Biochemist: The target is a DUF5318 domain-containing protein: MSGDFSRSGNTSELASIDYLLAKKSLLREYKAGQIAKHELCDAHPDLIRAAKSIGMPSGELCEVCGSGDIVHVSYAFGPKLPSHGRCISGSDELARLRATVSQFTCYVVEVCPECHWNHLVRQF

The starting nanobody is: QVQLVESGGGLVQTGGSLRLSCAASGRRLFQLVMGWFRQAPGKEREFVSSIFWDGTNTFYANSVKGRFTISRDNAKNTVYLQMNSLKAEDTAVYYCAARSPSTIPSDDEDYYNYWGQGTQVTVSS

Backbone model:
Amino acid sequence: MSGDFSRSGNTSELASIDYLLAKKSLLREYKAGQIAKHELCDAHPDLIRAAKSIGMPSGELCEVCGSGDIVHVSYAFGPKLPSHGRCISGSDELARLRATVSQFTCYVVEVCPECHWNHLVRQF
Amino acid sequence: QVQLVESGGGLVQTGGSLRLSCAASGRRLFQLVMGWFRQAPGKEREFVSSIFWDGTNTFYANSVKGRFTISRDNAKNTVYLQMNSLKAEDTAVYYCAARSPSTIPSDDEDYYNYWGQGTQVTVSS
């Protein structure tokens, strides 16, 4: 199996951080009874609204409640972006942002709209 | 849950400097936005500064730009506010706060989920 060729020559501006191991570790603690559900299901109401209105389907069920469909909410922050950031509603918008803004970080958060679980998935 | 503990407040003369610390503990600290707010007697609490946990994005109220610097130390899970060229109007209780990911401005206190107890800063002439 070959890797993602789009990453092989990139600098820190295109590098990403993946939080999958942190998520798995947290969920392991939850399933072992070390963390209460309400401690994990603390998404801010505005994040929940964003998830319901512009969330991108992930195809995965929520591991906390077992029934909610996980969506991704993406947003960007940077020195030349509005102070409230920029919510990203699709790959076309991200491409336009990359072409017009030289410095930003995009945060991808998974959200369960049902139980309000949330976790950073990656950033780039 | 996230817990926040401020320290470093005190009495300082105009023109002086002070560094506030906010120690964070809890889960998913890496996805938080950390902020400083302050409240002077008889005034509403106001935004001072914020920083994303990864250190890549910082924001400042106009009244403190160029004088205050927000920073973080990953090893200690601590956020700092370096306050230089202090003025009498900087006298306030300073609160550390944290919020989950959101598309809402980082200067809106209503969107911060976790708050410390505050530390007093008094600037005298």

How does it sit?

Structural biologist: The structures, and every verdict on binding, are computed rather than measured. Numbering is sequential along each chain, not an antibody scheme. In CDR1, Arg27, Arg28, Phe30 and Gln31 lie around target Leu26 and Asn118 to Leu120. In CDR2, Phe52, Asp54, Thr56, Asn57 and Phe59 surround target Phe77 and Tyr107. CDR3 contacts, from Pro101 to Tyr114, reach target Asp42, Asp46 and Tyr75, among others. This design is the first parent.

Biochemist: What does the replacement Arg28Thr do?

Structural biologist: Predicted affinity is lower. Arginine packs against target Leu26, Leu40 and His119, hydrogen-bonds to the target backbone and pairs with its Asp42. Short, neutral threonine only grazes target Ser25 and Glu29. The binder shifts and neighbouring contacts go too, suggesting that arginine anchors CDR1.

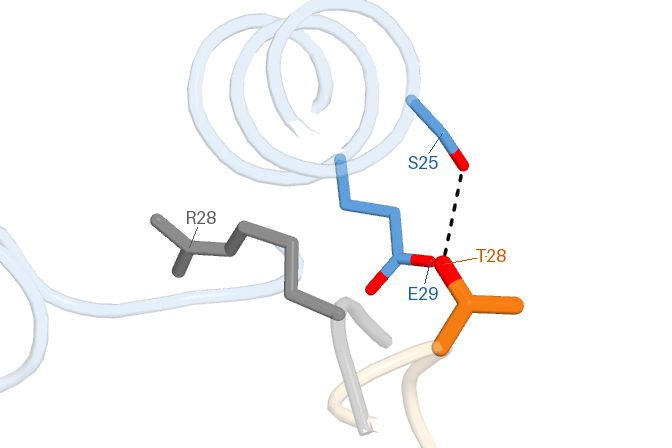
Arg28Thr near target Ser25 and Glu29, with the old side chain gray, the new orange and target residues blue. These views use one predicted model apiece and draw its polar contacts as dashes; the description keeps to bonds found in a majority of the models.

Biochemist: And Arg28Thr + Asn57Val + Ile104Glu + Pro105Ser?

Structural biologist: It is expected to hurt badly, and no reliable pose emerges. Besides removing that arginine, it puts an acid where CDR3 touched target Asp46, possibly causing repulsion.

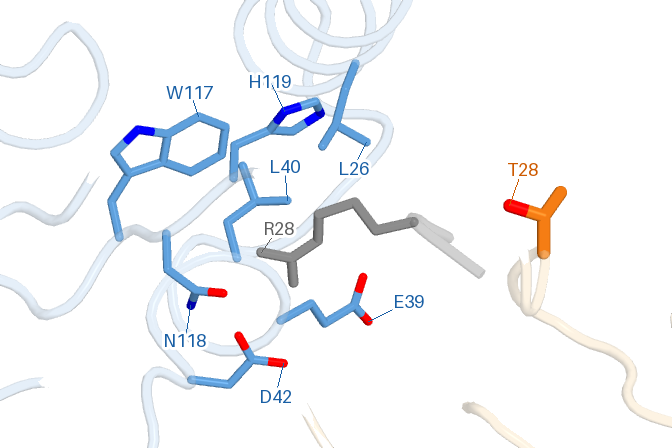
Arg28Thr overlaid on the parent's pose, near target Leu40, Asp42 and His119.

Biochemist: What about Phe30Asn + Phe52Gln + Asn57Ser + Phe59Leu?

Structural biologist: Predicted affinity is far lower, and the binder's placement is uncertain. The variant removes rings that covered target Tyr19, Phe77 and Tyr107, surfaces that smaller or polar side chains probably bury poorly.

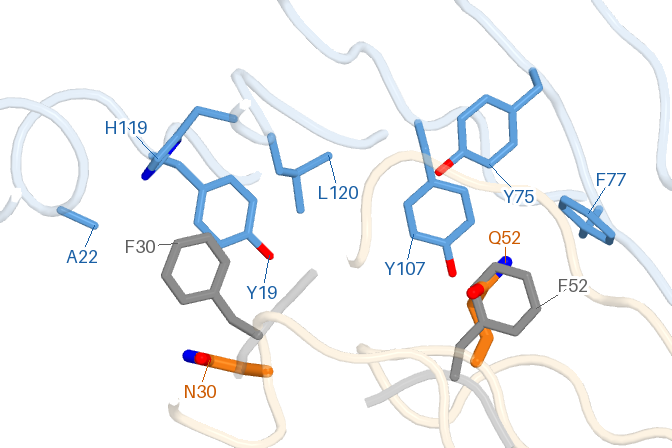
Phe30Asn + Phe52Gln overlaid on the parent's pose, near target Tyr19, Phe77 and Tyr107.

Biochemist: Arg27Lys + Asn57Asp + Ser106Glu?

Structural biologist: That is predicted to be harmful. Lys27 keeps the salt bridge to target Glu29 but leaves target Leu26. Asp57 hydrogen-bonds to target Tyr107 while binder Asp54 and Thr56 stop doing so, perhaps a poor trade.

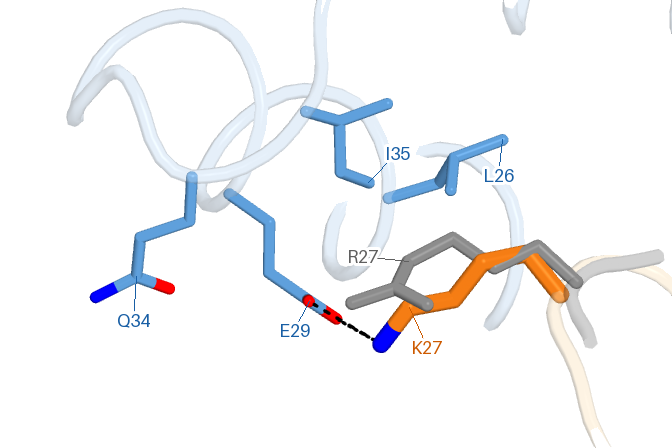
Arg27Lys beside target Leu26, Glu29 and Ile35.

Biochemist: And Arg27His alone?

Structural biologist: It is predicted to be harmless, with no clear gain, so the parent stays. Histidine keeps the packing against target Leu26 and Ile35 without the salt bridge, suggesting that charge pair is dispensable.

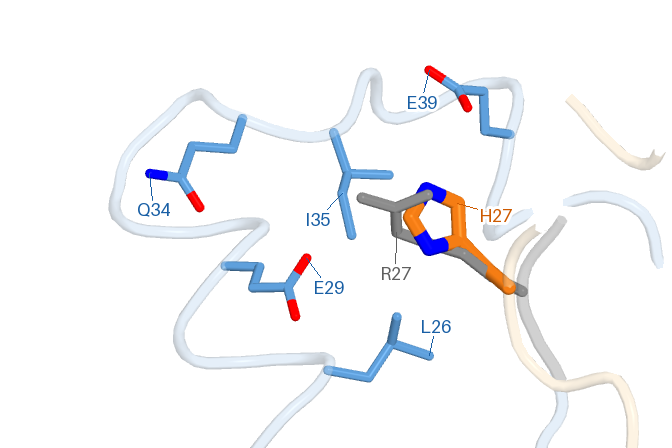
Arg27His beside target Leu26, Glu29 and Ile35.

Biochemist: How does Arg28Thr + Gln31Glu + Ile104Glu fare?

Structural biologist: Predicted affinity is much lower, with no dependable pose. Gln31 hydrogen-bonded to target Asn118 and the Leu120 backbone. Glutamate cannot donate such bonds, which may compound the arginine's loss.

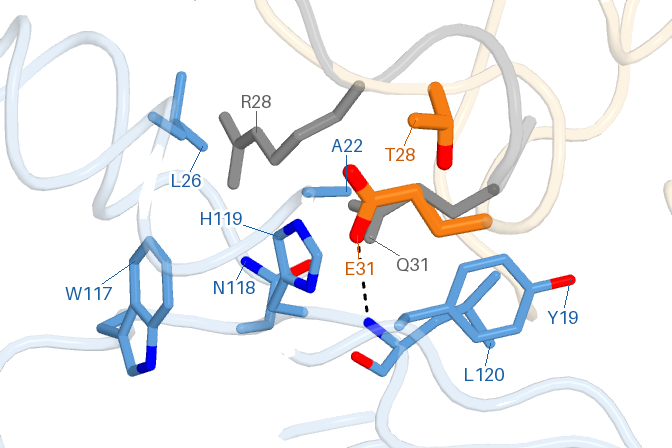
Arg28Thr + Gln31Glu near target Asn118, His119 and Leu120.

Biochemist: Arg27Lys + Phe30Lys + Thr103Ser + Tyr111Thr?

Structural biologist: This is expected to hurt. The new contacts are uncertain, but it gives up rings that rested on target Tyr19 and His44, and trims the CDR3 threonine that met target Tyr75.

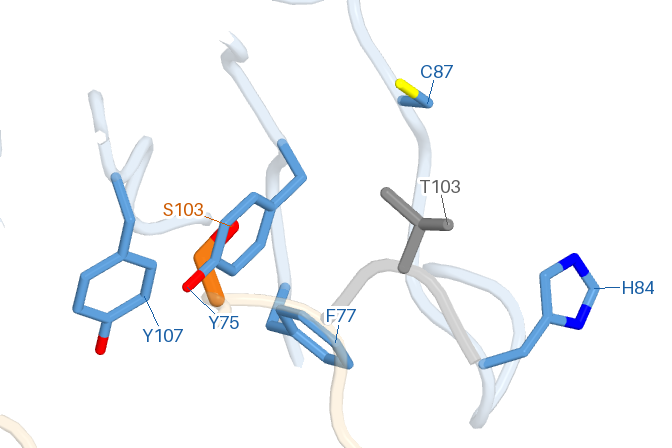
Thr103Ser overlaid on the parent's pose, near target Tyr75 and Cys87.

Biochemist: What of Gln31Lys + Phe59Gly + Tyr114Asn?

Structural biologist: It is predicted to be very harmful, leaving no trustworthy pose. Side chains that met target Asn118, Phe77 and Asp42 change together, so none can be blamed alone.

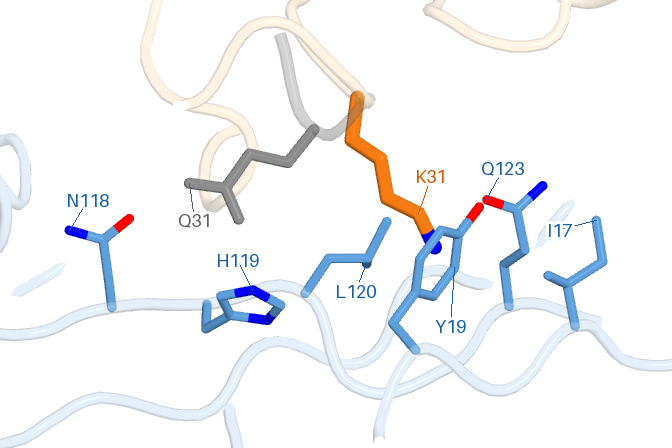
Gln31Lys overlaid on the parent's pose, near target Asn118 and Leu120.

Biochemist: Phe30Gln + Asp54Gln + Thr56Met?

Structural biologist: Predicted affinity is far lower, and the pose is unresolved. Plausibly, CDR1 misses its ring while CDR2 misses the short polar side chains that hydrogen-bonded to target Tyr107.

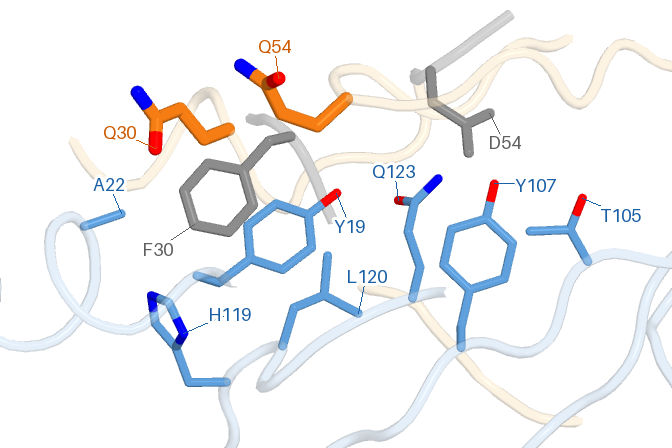
Phe30Gln + Asp54Gln near target Tyr19, Tyr107 and Gln123.

Biochemist: And Ser102Phe?

Structural biologist: Predicted affinity is higher, and this becomes the parent. The CDR3 serine hardly reached the target, whereas phenylalanine packs against its Phe77, Tyr107 and Leu120, probably filling a hydrophobic gap. Binder Pro101 and Thr103 also gain target Leu47, although binder Phe59 leaves target Phe77.

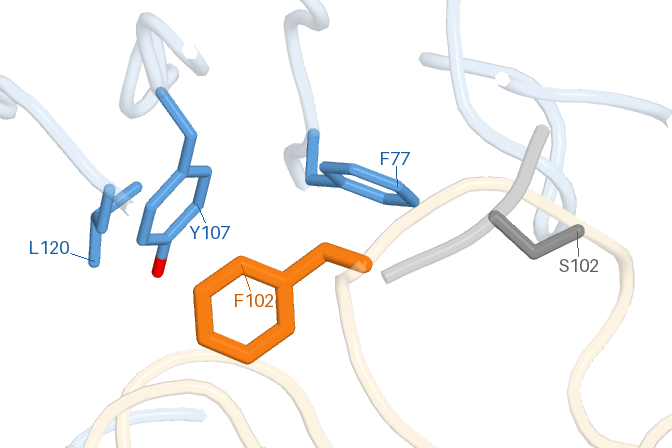
Ser102Phe beside target Phe77, Tyr107 and Leu120.

Biochemist: How about Arg27Asn + Phe30Tyr + Ile104Tyr + Ser106Val?

Structural biologist: The set is expected to help and is carried forward. Asn27 trades the salt bridge for a hydrogen bond to target Glu39, and Tyr30 keeps a ring while hydrogen-bonding to target His119. Where Ile104 touched target Asp46, tyrosine spreads over target Tyr75, Phe77, Gly85 and Arg86. Val106 makes little contact. Broader packing may explain the gain, but no replacement is isolated.

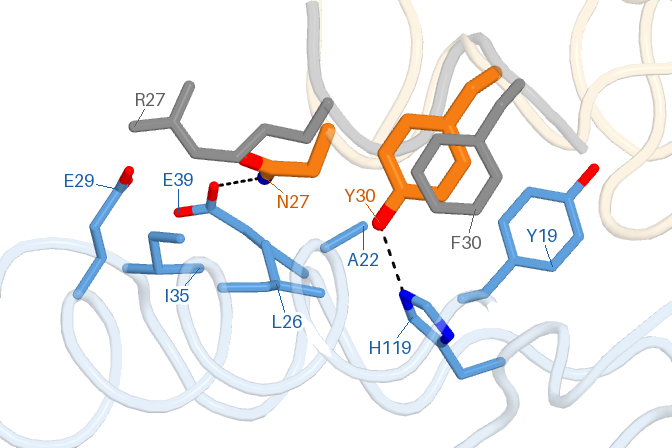
Phe30Tyr + Arg27Asn near target Tyr19, Glu39 and His119.

Biochemist: Phe59Tyr + Phe102Ile + Asp110Glu?

Structural biologist: Together they are predicted to be helpful, giving the new parent. Tyr59 gives up target Phe77 but hydrogen-bonds to the target's His84 backbone. Phe102 in the outgoing parent touched target Tyr107 and Leu120; isoleucine meets target Phe77 and Tyr107, so a ring seems unnecessary. Glu110 preserves a backbone hydrogen bond to target His44.

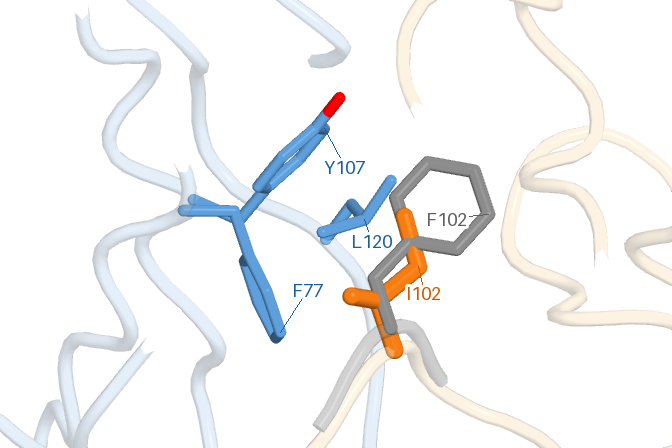
Phe102Ile beside target Phe77, Tyr107 and Leu120.

Biochemist: What happens with Asn27Arg + Tyr30Val + Phe52Met?

Structural biologist: Predicted affinity is lower. Arg27 restores its salt bridge, but Val30 keeps only target Tyr19, losing target Phe5, Ala22 and His119, and Met52 loses target Tyr107. The charge pair apparently cannot repay the lost aromatic packing.

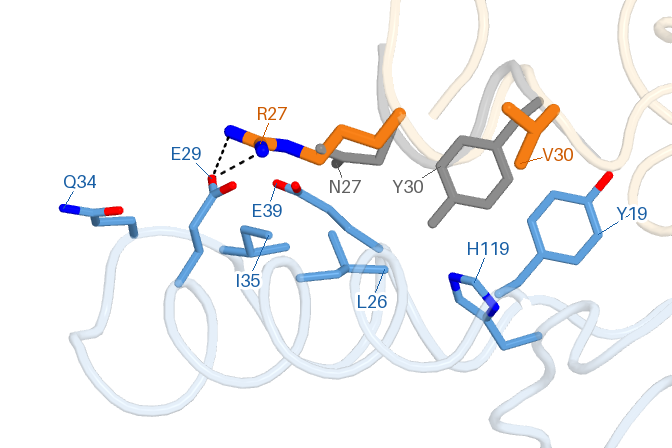
Tyr30Val + Asn27Arg near target Tyr19, Glu29 and His119.

Biochemist: Asn27Arg + Arg28Thr + Tyr30Ile + Gln31Glu?

Structural biologist: That is expected to hurt greatly. The binder moves, Thr28 and Ile30 find no stable partner, and Arg27 merely brushes target Glu39. Glu31 hydrogen-bonds to target His119 instead of Asn118 and Leu120. Most of CDR1's contacts are gone.

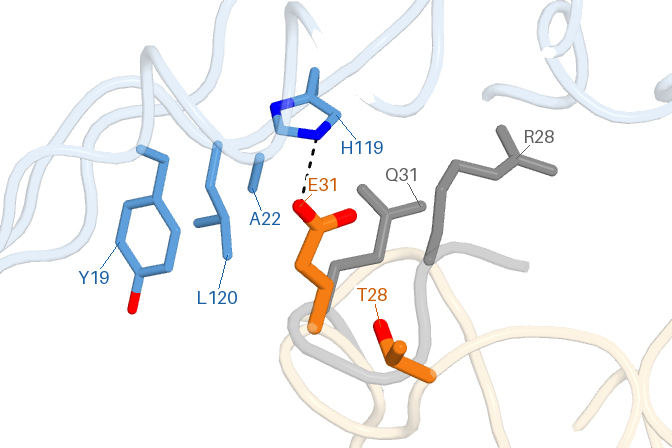
Arg28Thr + Gln31Glu near target Tyr19, His119 and Leu120.

Biochemist: And Gln31Glu + Phe52Met + Tyr104Gly?

Structural biologist: Predicted affinity is much lower. Glycine has no side chain to cover target Tyr75 and Phe77, Glu31 loses the bond to target Asn118, and the pose changes, though Met52 retains its partners.

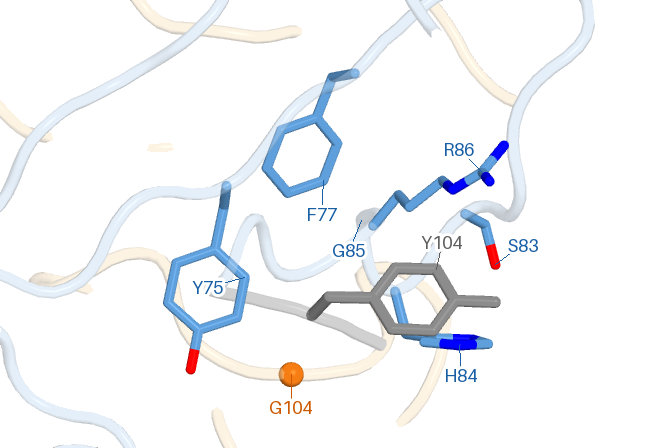
Tyr104Gly near target Tyr75, Phe77 and Gly85.

Biochemist: Phe52Met + Ser100Lys + Asp107Glu?

Structural biologist: The variant is predicted to be very harmful. In CDR3, Ser100 scarcely touched the target, while lysine bonds to its Asp42 and Asn118, and Glu107 newly reaches target Ser83. But the binder shifts, and its Asn27 and Gln31 lose hydrogen bonds.

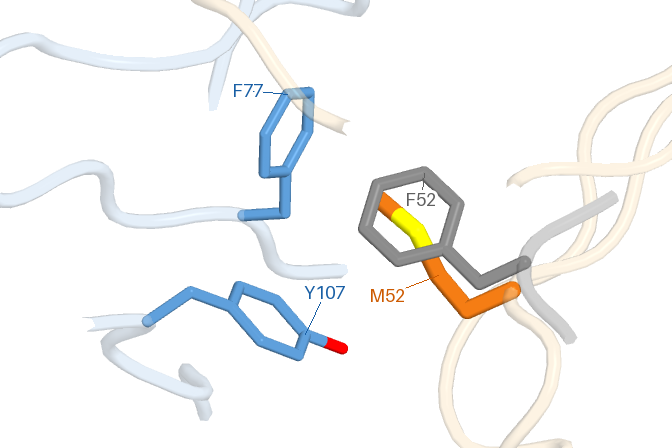
Phe52Met beside target Phe77 and Tyr107.

Biochemist: What does Ser100Lys do alone?

Structural biologist: Predicted affinity is far lower, so this replacement suffices for a large loss. Lysine forms a salt bridge with target Asp42, already the partner of binder Arg28, which loses its bond to the target's Leu40 backbone. Lysine may be crowding that anchor.

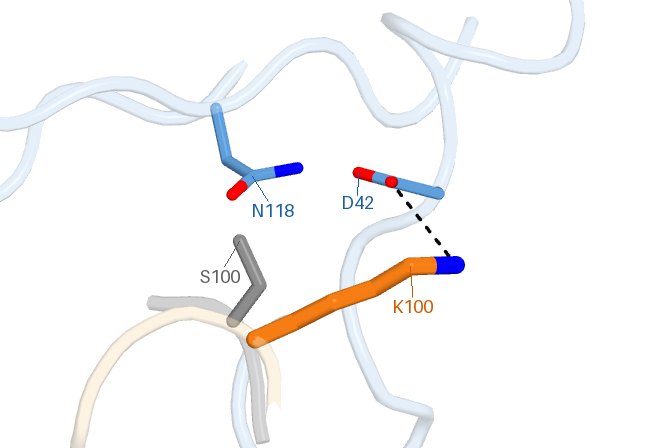
Ser100Lys beside target Asp42 and Asn118.

Biochemist: And Gln31Glu + Phe52Met + Thr56Ser?

Structural biologist: It is expected to hurt severely. Met52 and Ser56 keep their partners, but Glu31 loses target Asn118, and binder Asn27 loses target Leu26 and Glu39. A loosened CDR1 is plausible, though the contacts do not fully explain so large a drop.

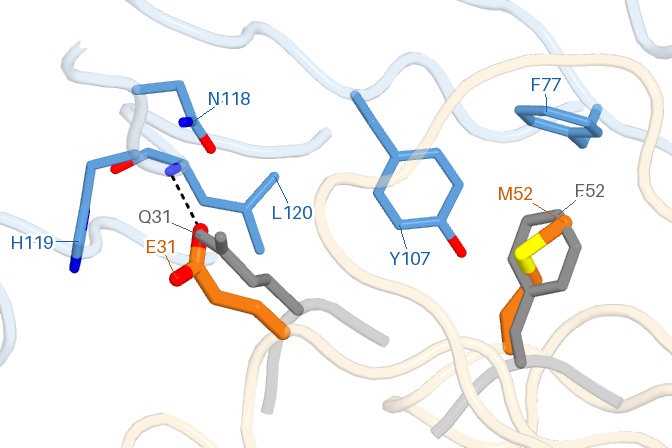
Gln31Glu + Phe52Met near target Phe77, Tyr107 and Asn118.

Biochemist: Which design comes out best?

Structural biologist: The one carrying Arg27Asn + Phe30Tyr + Phe59Tyr + Ser102Ile + Ile104Tyr + Ser106Val + Asp110Glu, with a confidently modelled interface and far higher predicted affinity than the start: QVQLVESGGGLVQTGGSLRLSCAASGNRLYQLVMGWFRQAPGKEREFVSSIFWDGTNTYYANSVKGRFTISRDNAKNTVYLQMNSLKAEDTAVYYCAARSPITYPVDDEEYYNYWGQGTQVTVSS

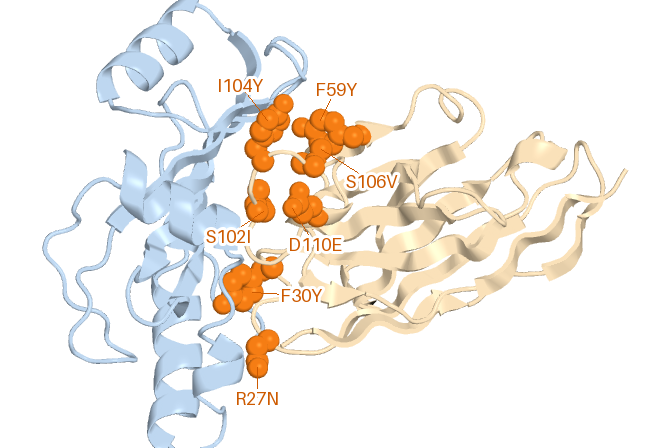
The final complex, with the target pale blue, the binder pale orange and side chains that differ from the start as orange spheres.

Biochemist: So what does this target want from a binder?

Structural biologist: In CDR1, the predictions favor Arg28 reaching target Asp42 and nearby backbone, an aromatic at 30 and glutamine at 31, while 27 is more tolerant. Around target Phe77 and Tyr107, they favor binder Phe52, short hydrogen-bonding side chains at 54 and 56, a substantial hydrophobe at 102, and tyrosines at 59 and 104. Of these preferences, only those at 27, 28 and 102 rest on single replacements; the others are inferred from combinations. They disfavor shortening Arg28, stripping interface rings, charging position 31 and putting lysine at 100, where a new salt bridge comes with the loss of established contacts.